A tryptophan in a loop, surrounded by residues from neighbouring helices, is the most distinctive residue of this site on a four helix bundle protein from Persicimonas caeni. The binder is a 112-residue nanobody, numbered sequentially rather than by an antibody scheme. All structures and binding outcomes here are computed, and none has been measured.

Target sequence: MRYKRKYTRPHENWVIWKLAMTLCGLTYRITKQIPRDEMWGLQSQMRRAAVSIPSYIAEGAAKGTSRQLRKFLYDSRASLSELETQLKICDDIGFIHAKDIDSAYRVIDNLSPALQAFITSVEGQIKT

Starting nanobody: EVQLVESGGGLVQAGGSLRLSCVASGITLRYRPLAWYRQPPGNERDWVATIVLDLTLYADSVKGRFTVSRDNAKNTLYLQMNSLEPEDTATYYCWDQLKIIWGQGTLVTVSS

This is the structural model for those sequences.
């Protein structure tokens, strides 16, 4: 029997959060291909970066000011860049099949510009 | 002040088409992360489509049937809905997430 949540947070409706959650699930699935001796190395690092992307979005949404939202969206963008690099490493070394690397890049190709568009929109709201 | 006003809803036979409009005042929509949501009777709001700059994204249930677009000159967001099914029956809302502003909604009823 699943507990039904009484309310959802506003950020759960944001396209960037939805895409980040998709990328996180995909990252966990495809990093199973990483050799066991990297379980506490590259695999762990990639999963941490993947979790951080939607986590920073959620944290920024909860802070209540546009300046704090912008800060956490920057942190999310940085974690996305980190994960992109780790995917490239996995591709170059051969730890993850090319088709799965491509699947992750297809999600990133939607998430990265959406995240930048959100940052640009938030920056337009910050008054100086 | 900022207002979002949806229109274009109505009763339509299954297989039919409707175009929903969302007219904004008090803000310029061009740069905003905008979305269409729908709330079926007795259910939670479901995401339908998003437009951010030139990027469009769709829920799997509407992909290929619905098209989101924006007319910057008219400051209006559109949802073109084709091949409507009874499951598409819902109140449709447009949303500017960064202003946390929902429109009043427009009811779409698809009869079998």
């Amino acid at each position: 029997m699943r507990y039904k949540r009484k309310y959802t947070r506003p950020h759960e409706n944001w396209v960037i959060w939805k895409l980040a959650m998709t990328l996180c699930g995909l990252t966990y699935r495809i990093t199973k291909q990483i050799p066991r001796d990297e379980m506490w190395g590259l695999q762990s690092q990639m999963r941490r970066a993947a979790v951080s992307i939607p986590s920073y979005i959620a944290e920024g949404a909860a802070k209540g000011t546009s300046r704090q939202l912008r800060k956490f969206l920057y942190d999310s963008r940085a974690s996305l860049s980190e994960l992109e690099t780790q995917l490239k490493i996995c591709d170059d070394i051969g730890f993850i099949h090319a088709k799965d690397i491509d699947s992750a890049y297809r999600v990133i190709d939607n998430l990265s510009p959406a995240l930048q568009a959100f940052i640009t929109s938030v920056e337009g709201q910050i008054k100086t | 002040e900022v207002q979002l006003v949806e229109s274009g809803g109505g009763l339509v036979q299954a297989g039919g088409s409707l175009r929903l409009s969302c007219v904004a005042s008090g803000i310029t929509l061009r740069y905003r992360p905008l979305a269409w949501y729908r709330q079926p009777p007795g259910n939670e709001r479901d995401w339908v489509a998003t437009i951010v700059l030139d990027l469009t994204l769709y829920a799997d249930s509407v992909k290929g049937r619905f098209t989101v677009s924006r007319d910057n000159a008219k400051n209006t967001l559109y949802l073109q809905m084709n091949s409507l099914e009874p499951e598409d029956t819902a109140t449709y809302y447009c949303w500017d997430q960064l202003k946390i502003i929902w429109g009043q909604g427009t009811l779409v009823t698809v009869s079998s």

Each mutant is made from the running best nanobody, initially the starting design, and compared with it.

## Mutant 1: Trp95Asn

Trp95, in the binder's CDR3, rests against target Asn13 and Trp14. What is Trp95Asn likely to do to binding?

Prediction: Likely enhance it, so the replacement is carried forward. Asn95 makes no lasting target contact, but binder Gln97 gains a hydrogen bond to the Asn13 backbone. Removing the bulky ring may give the glutamine room to reach it.

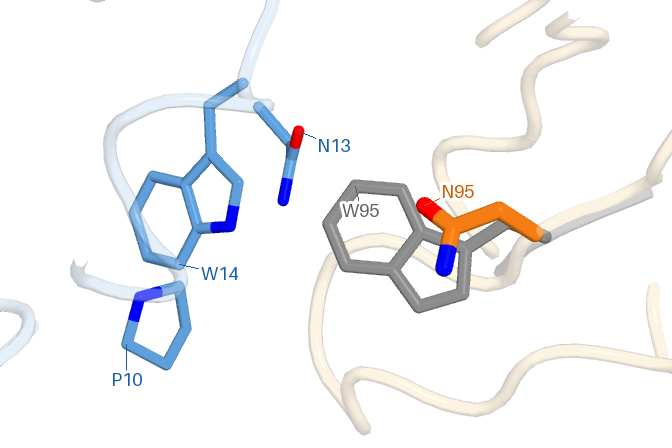
Trp95Asn, with the old side chain gray, the new one orange, and target Pro10, Asn13 and Trp14 blue. Only one of the repeated predictions is pictured each time, with dashes for its possible hydrogen bonds; the description keeps to bonds found in a majority of the models.

## Mutant 2: Tyr31Asn/Gln97Ile

In CDR1, the Tyr31 backbone hydrogen-bonds to target Ser121. Binder Gln97 hydrogen-bonds to target Asn13 and Trp14 and touches Trp14 and Phe118. Up, down, or flat: binding after Tyr31Asn/Gln97Ile?

Prediction: Sharply down. The model finds no reliable placement for the nanobody. Isoleucine cannot supply glutamine's side-chain hydrogen bond, though either replacement could be responsible.

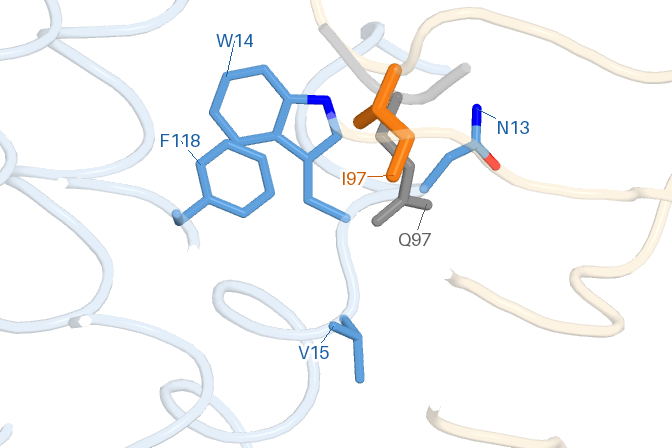
Gln97Ile beside target Asn13, Trp14, Val15 and Phe118.

## Mutant 3: Tyr31Lys

Binder Tyr31 meets target Ser121 through its backbone. Does Tyr31Lys alone bind better or worse than the running best?

Prediction: Neither; it is about the same, and Tyr31 stays. Lysine keeps the backbone hydrogen bond, which probably explains why the side chain makes little difference here.

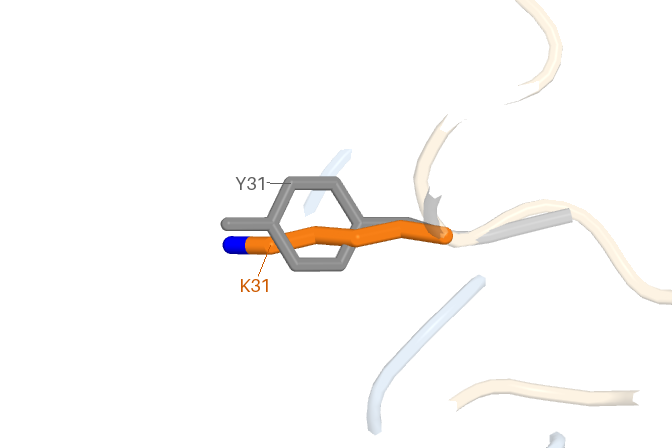
Tyr31Lys, with no target residue near enough to be drawn.

## Mutant 4: Leu55Phe/Leu57Lys

In CDR2, Leu55 lies against target Pro113 and Ala114, and Leu57 against target Val15 and Asn110. In the model, does Leu55Phe/Leu57Lys tighten or loosen the complex?

Prediction: It loosens the complex greatly, leaving no convincing bound arrangement. Phenylalanine may crowd the helix, or lysine may bury a charge beside Val15; the two effects cannot be separated.

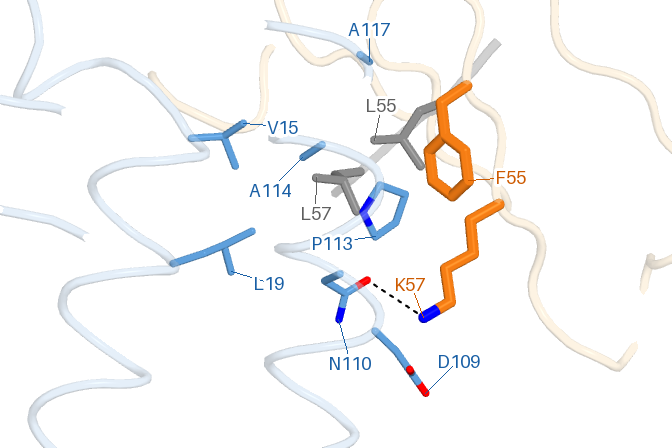
Leu55Phe/Leu57Lys near target Val15, Asn110, Pro113 and Ala114.

## Mutant 5: Leu57Pro

Binder Leu57 bridges two target helices at Val15 and Asn110. What is Leu57Pro likely to do to binding?

Prediction: Likely diminish it severely. No dependable complex emerges. Proline is shorter and lacks a backbone amide hydrogen, so it may both lose the bridge and distort the binder's strand.

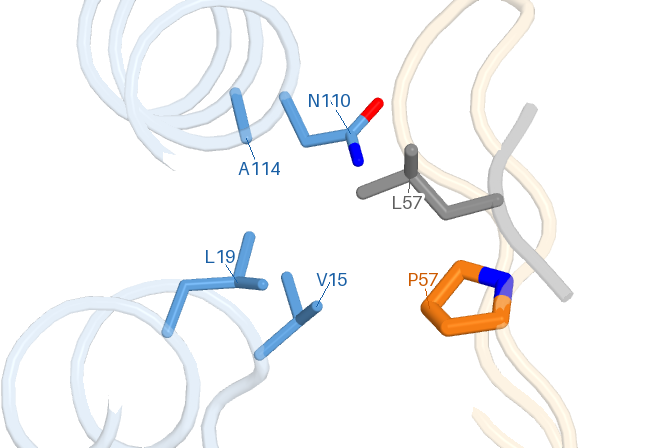
Leu57Pro with target Val15, Leu19, Asn110 and Ala114.

## Mutant 6: Leu98Val

Leu98 in CDR3 leans on target Trp14. Up, down, or flat: binding after Leu98Val?

Prediction: Far down, and the nanobody's position becomes uncertain. Valine is still hydrophobic, but it is shorter and branches next to the backbone, which suggests that reach or shape matters here.

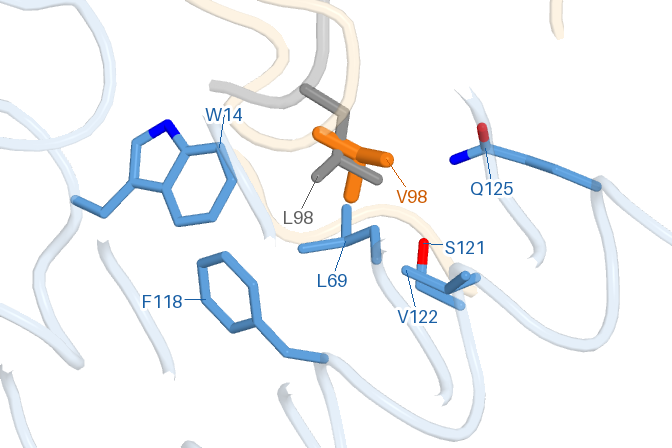
Leu98Val near target Trp14, Leu69, Phe118 and Val122.

## Mutant 7: Arg32Tyr

Arg32 in CDR1 hydrogen-bonds to target Gln125. Would Arg32Tyr bind better or worse than the running best?

Prediction: Much worse, with no trustworthy docking. Tyrosine can form hydrogen bonds, but its rigid ring may not fit where a flexible side chain reaches Gln125.

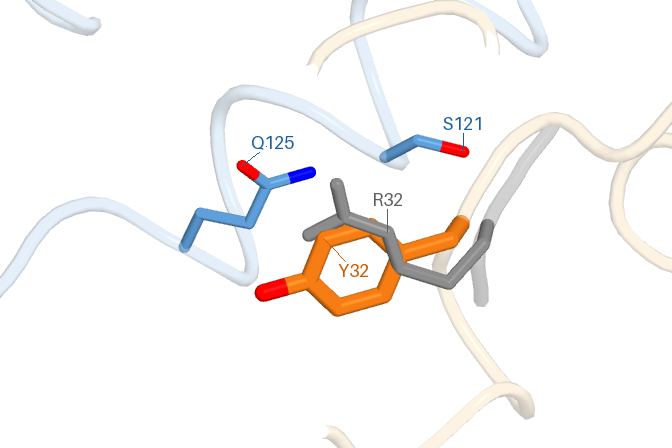
Arg32Tyr beside target Ser121 and Gln125.

## Mutant 8: Arg32Lys/Leu98Ser

Binder Arg32 bonds to target Gln125, while binder Leu98 touches target Trp14. Does Arg32Lys/Leu98Ser tighten or loosen the modelled complex?

Prediction: It loosens the complex drastically, and no clear interface remains. Small, polar serine is a plausible cause, given the result with valine at 98, but lysine may contribute.

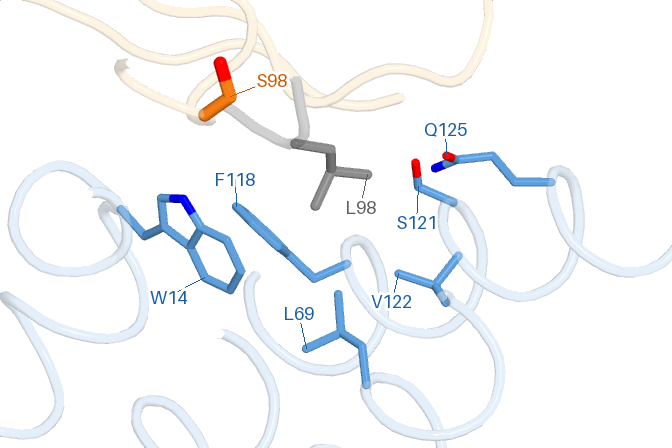
Leu98Ser, overlaid on the earlier design's pose, near target Trp14, Phe118 and Val122.

## Mutant 9: Val52Ile

Val52 in CDR2 sits against target Ala117. What is Val52Ile likely to do to binding?

Prediction: Likely enhance it, and this mutant becomes the running best. Ile52 keeps the Ala117 contact and also reaches target Phe118, so its extra carbon probably fills a hydrophobic gap. Elsewhere, binder Arg32 settles against target Gln125, and binder Leu98 loses contact with target Trp14.

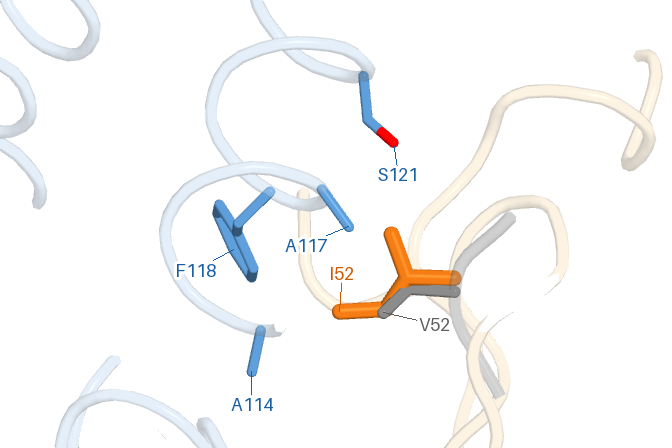
Val52Ile facing target Ala114, Ala117, Phe118 and Ser121.

## Mutant 10: Pro33Asn/Leu53Phe

Pro33 in CDR1 nestles against target Phe118 and Ser121, and Leu53 in CDR2 touches target Thr120. Up, down, or flat: binding after Pro33Asn/Leu53Phe?

Prediction: Steeply down. The model cannot place the binder with confidence. Losing proline's compact, rigid ring could be the cause, as could adding bulk at 53.

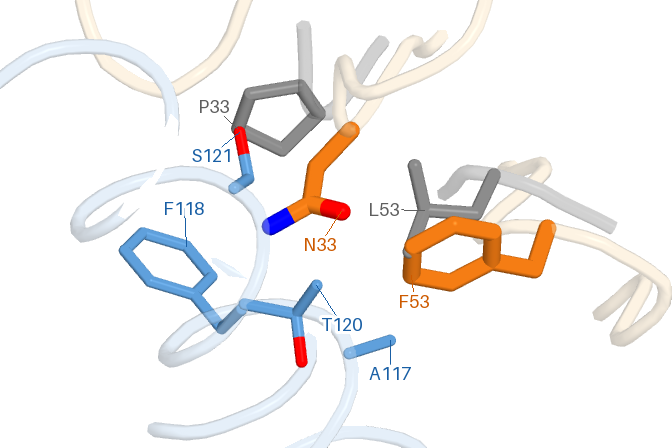
Pro33Asn/Leu53Phe with target Ala117, Phe118, Thr120 and Ser121.

## Mutant 11: Gln97Asp

Binder Gln97 hydrogen-bonds to the target's Asn13 backbone, and holds target Trp14 through packing and a backbone hydrogen bond. Does Gln97Asp bind better or worse than the running best?

Prediction: Worse, so Gln97 stays. Asp97 keeps the Trp14 contacts but loses the Asn13 bond, plausibly because it is shorter and has no side-chain donor. A salt bridge gained between binder Glu44 and target Lys4 does not make up the difference.

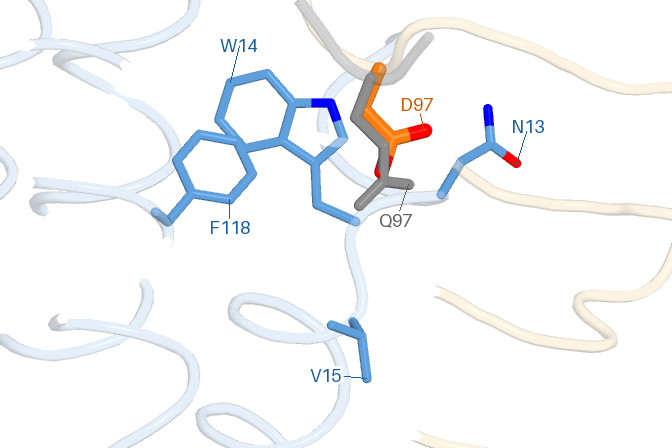
Gln97Asp beside target Asn13, Trp14, Val15 and Phe118.

## Mutant 12: Leu53Val

Binder Leu53 rests on target Thr120. In the model, does Leu53Val tighten or loosen the complex?

Prediction: It loosens the complex. Val53 only grazes target Ala117, Thr120 and Ser121, and binder Arg32 no longer lies snugly against target Gln125. Valine seems too short to sit firmly on the helix.

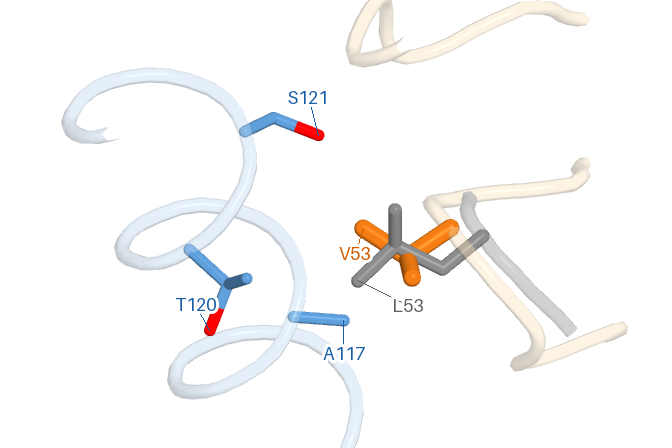
Leu53Val opposite target Ala117, Thr120 and Ser121.

## Mutant 13: Arg32Glu

Binder Arg32 lies against target Gln125 and hydrogen-bonds to it. What is the charge reversal Arg32Glu likely to do to binding?

Prediction: Likely enhance it, and Glu32 joins the running best. Glutamate still hydrogen-bonds to Gln125, and binder Lys99 now does too. A glutamine amide both donates and accepts hydrogen bonds, so an acceptor at 32 may complement the donor at 99.

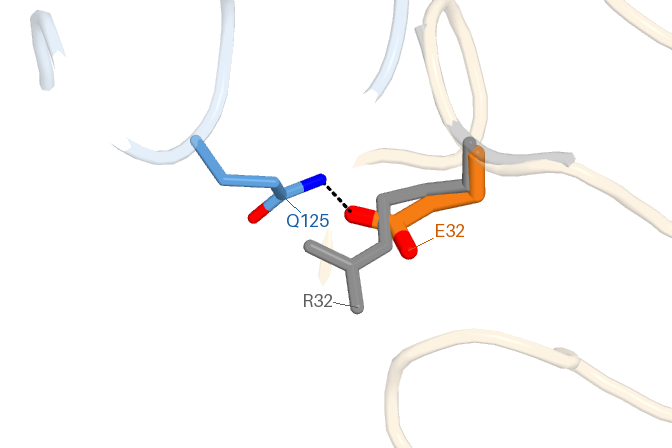
Arg32Glu next to target Gln125.

## Mutant 14: Asn95Trp/Gln97Asp

Binder Asn95 has no persistent target contact, while Gln97 engages target Asn13 and Trp14. Up, down, or flat: binding after Asn95Trp/Gln97Asp?

Prediction: Up, and both replacements are kept. Trp95 lies against target Pro10 and Asn13. Asp97 lacks the Asn13 bond, but retains the Trp14 contacts and touches target Phe118. Earlier, Trp95 fared worse than asparagine beside Gln97, and Asp97 worse than glutamine beside Asn95. The positions therefore appear coupled, perhaps because the large ring needs a shorter neighbour, although replacements kept in the meantime could also matter.

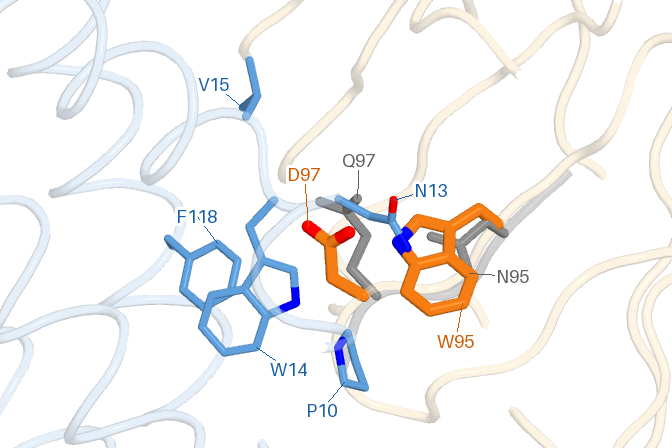
Asn95Trp/Gln97Asp with target Pro10, Asn13, Trp14 and Phe118.

## Mutant 15: Asp97Val

Binder Asp97 touches target Trp14 and Phe118, and its backbone bonds to Trp14. Would Asp97Val bind better or worse than the running best?

Prediction: Far worse, with no credible bound structure. Despite the aromatic neighbours, a hydrophobic side chain branched near the backbone may upset the shape of CDR3, which would also fit the mutant containing Ile97.

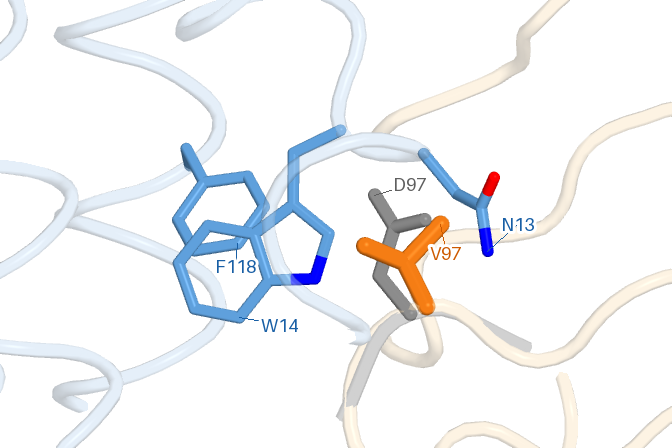
Asp97Val, overlaid on the earlier design's pose, beside target Asn13, Trp14 and Phe118.

## Mutant 16: Leu98Tyr

Binder Leu98 now tucks among target Trp14, Phe118 and Val122. Does Leu98Tyr tighten or loosen the modelled complex?

Prediction: It loosens the complex severely, and the binder finds no settled position. Tyrosine is probably too large or too polar for this hydrophobic pocket, just as valine seems too short.

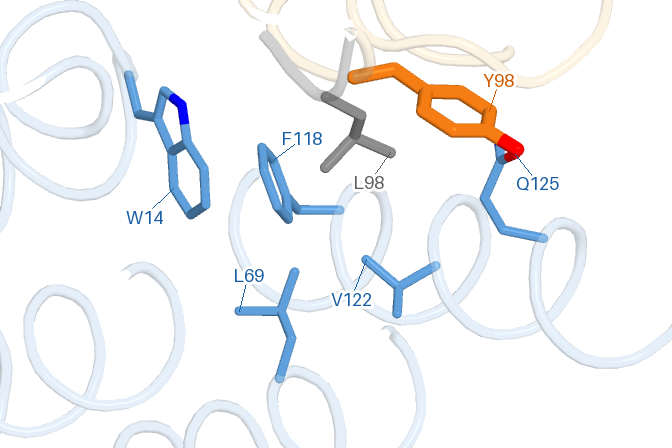
Leu98Tyr, superimposed on the earlier design's pose, among target Trp14, Leu69, Phe118 and Val122.

## Mutant 17: Pro33Leu/Leu53Ile

Binder Pro33 contacts target Phe118 and Ser121, and binder Leu53 contacts target Thr120. What is Pro33Leu/Leu53Ile likely to do to binding?

Prediction: Likely diminish it greatly; no well-defined complex forms in the model. Both positions remain hydrophobic, which points to side-chain shape or loop geometry, but neither replacement can be singled out.

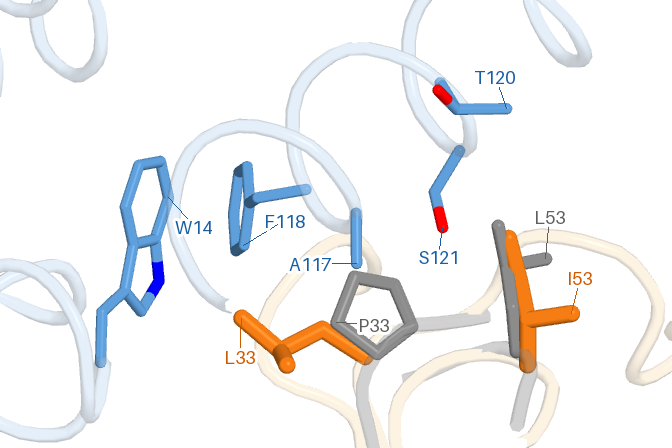
Pro33Leu/Leu53Ile, overlaid on the earlier design's pose, near target Phe118, Thr120 and Ser121.

## Mutant 18: Leu57Tyr

Binder Leu57 still spans target Val15 and Asn110. Up, down, or flat: binding after Leu57Tyr?

Prediction: Far down, with no reliable docking. The ring may be too bulky for the space between the helices. Together with the proline result, this suggests a close fit around leucine.

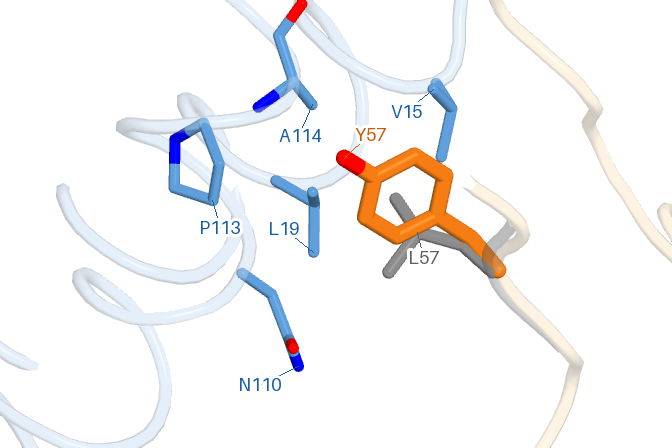
Leu57Tyr, superimposed on the earlier design's pose, near target Val15, Leu19 and Asn110.

## Mutant 19: Leu53Pro/Leu98Lys

Binder Leu53 meets target Thr120, and binder Leu98 meets target Trp14, Phe118 and Val122. Does Leu53Pro/Leu98Lys bind better or worse than the running best?

Prediction: Much worse, and the interface can no longer be modelled with confidence. Lysine would bring a charge into a hydrophobic pocket, and proline could bend CDR2; either might be enough.

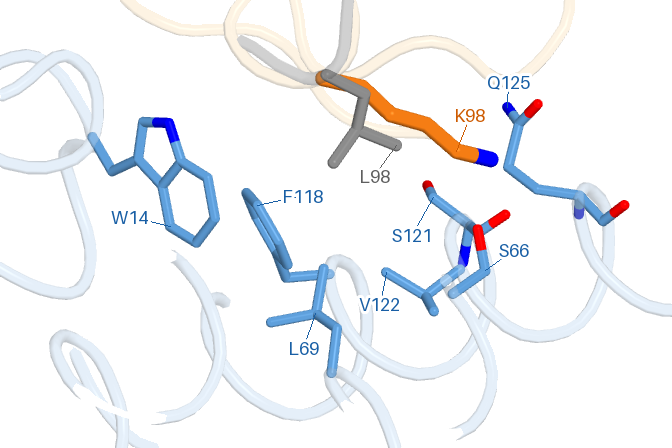
Leu98Lys, overlaid on the earlier design's pose, among target Trp14, Leu69, Phe118 and Val122.

## The overall best

Mutant 14 is the best design, with a confidently modelled interface and far better predicted binding than the start. Because position 95 returns to tryptophan, its net change is Arg32Glu/Val52Ile/Gln97Asp.

Final nanobody: EVQLVESGGGLVQAGGSLRLSCVASGITLRYEPLAWYRQPPGNERDWVATIILDLTLYADSVKGRFTVSRDNAKNTLYLQMNSLEPEDTATYYCWDDLKIIWGQGTLVTVSS

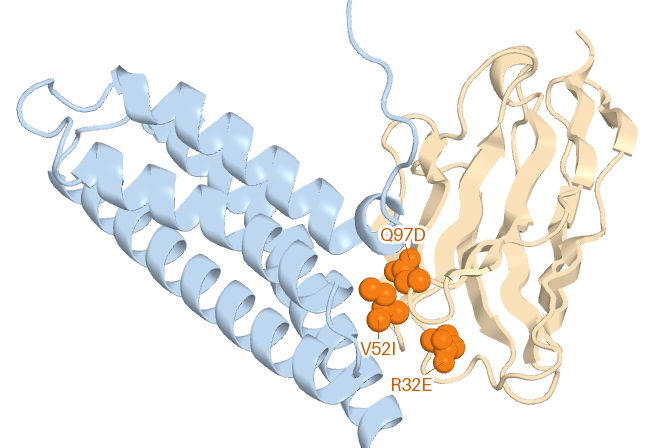
The final complex, with the target pale blue, the binder pale orange, and the side chains of Arg32Glu/Val52Ile/Gln97Asp as orange spheres.

## What this target wants

The predictions favor closely fitted hydrophobic side chains around target Trp14 and Phe118: leucine at binder position 98, isoleucine at 52 and probably proline at 33. Along the helices they favor leucines at binder positions 53, 55 and 57. The evidence at 33 and 55 is weaker, since neither is replaced alone. Framework residues Tyr37, Trp47 and Trp102 add untested contacts around target Asn13 and Val15.

Among polar contacts, the predictions favor binder Glu32 facing target Gln125. In CDR3 they favor Trp95 with Asp97, best chosen as a pair. Binder position 31 bonds through its backbone and accepts tyrosine or lysine.

They disfavor shortening the binder's leucines at 53 and 98, aromatic rings at 32, 57 and 98, proline at 57 and valine at 97. Paired replacements also caution against polar or charged side chains at the hydrophobic contacts.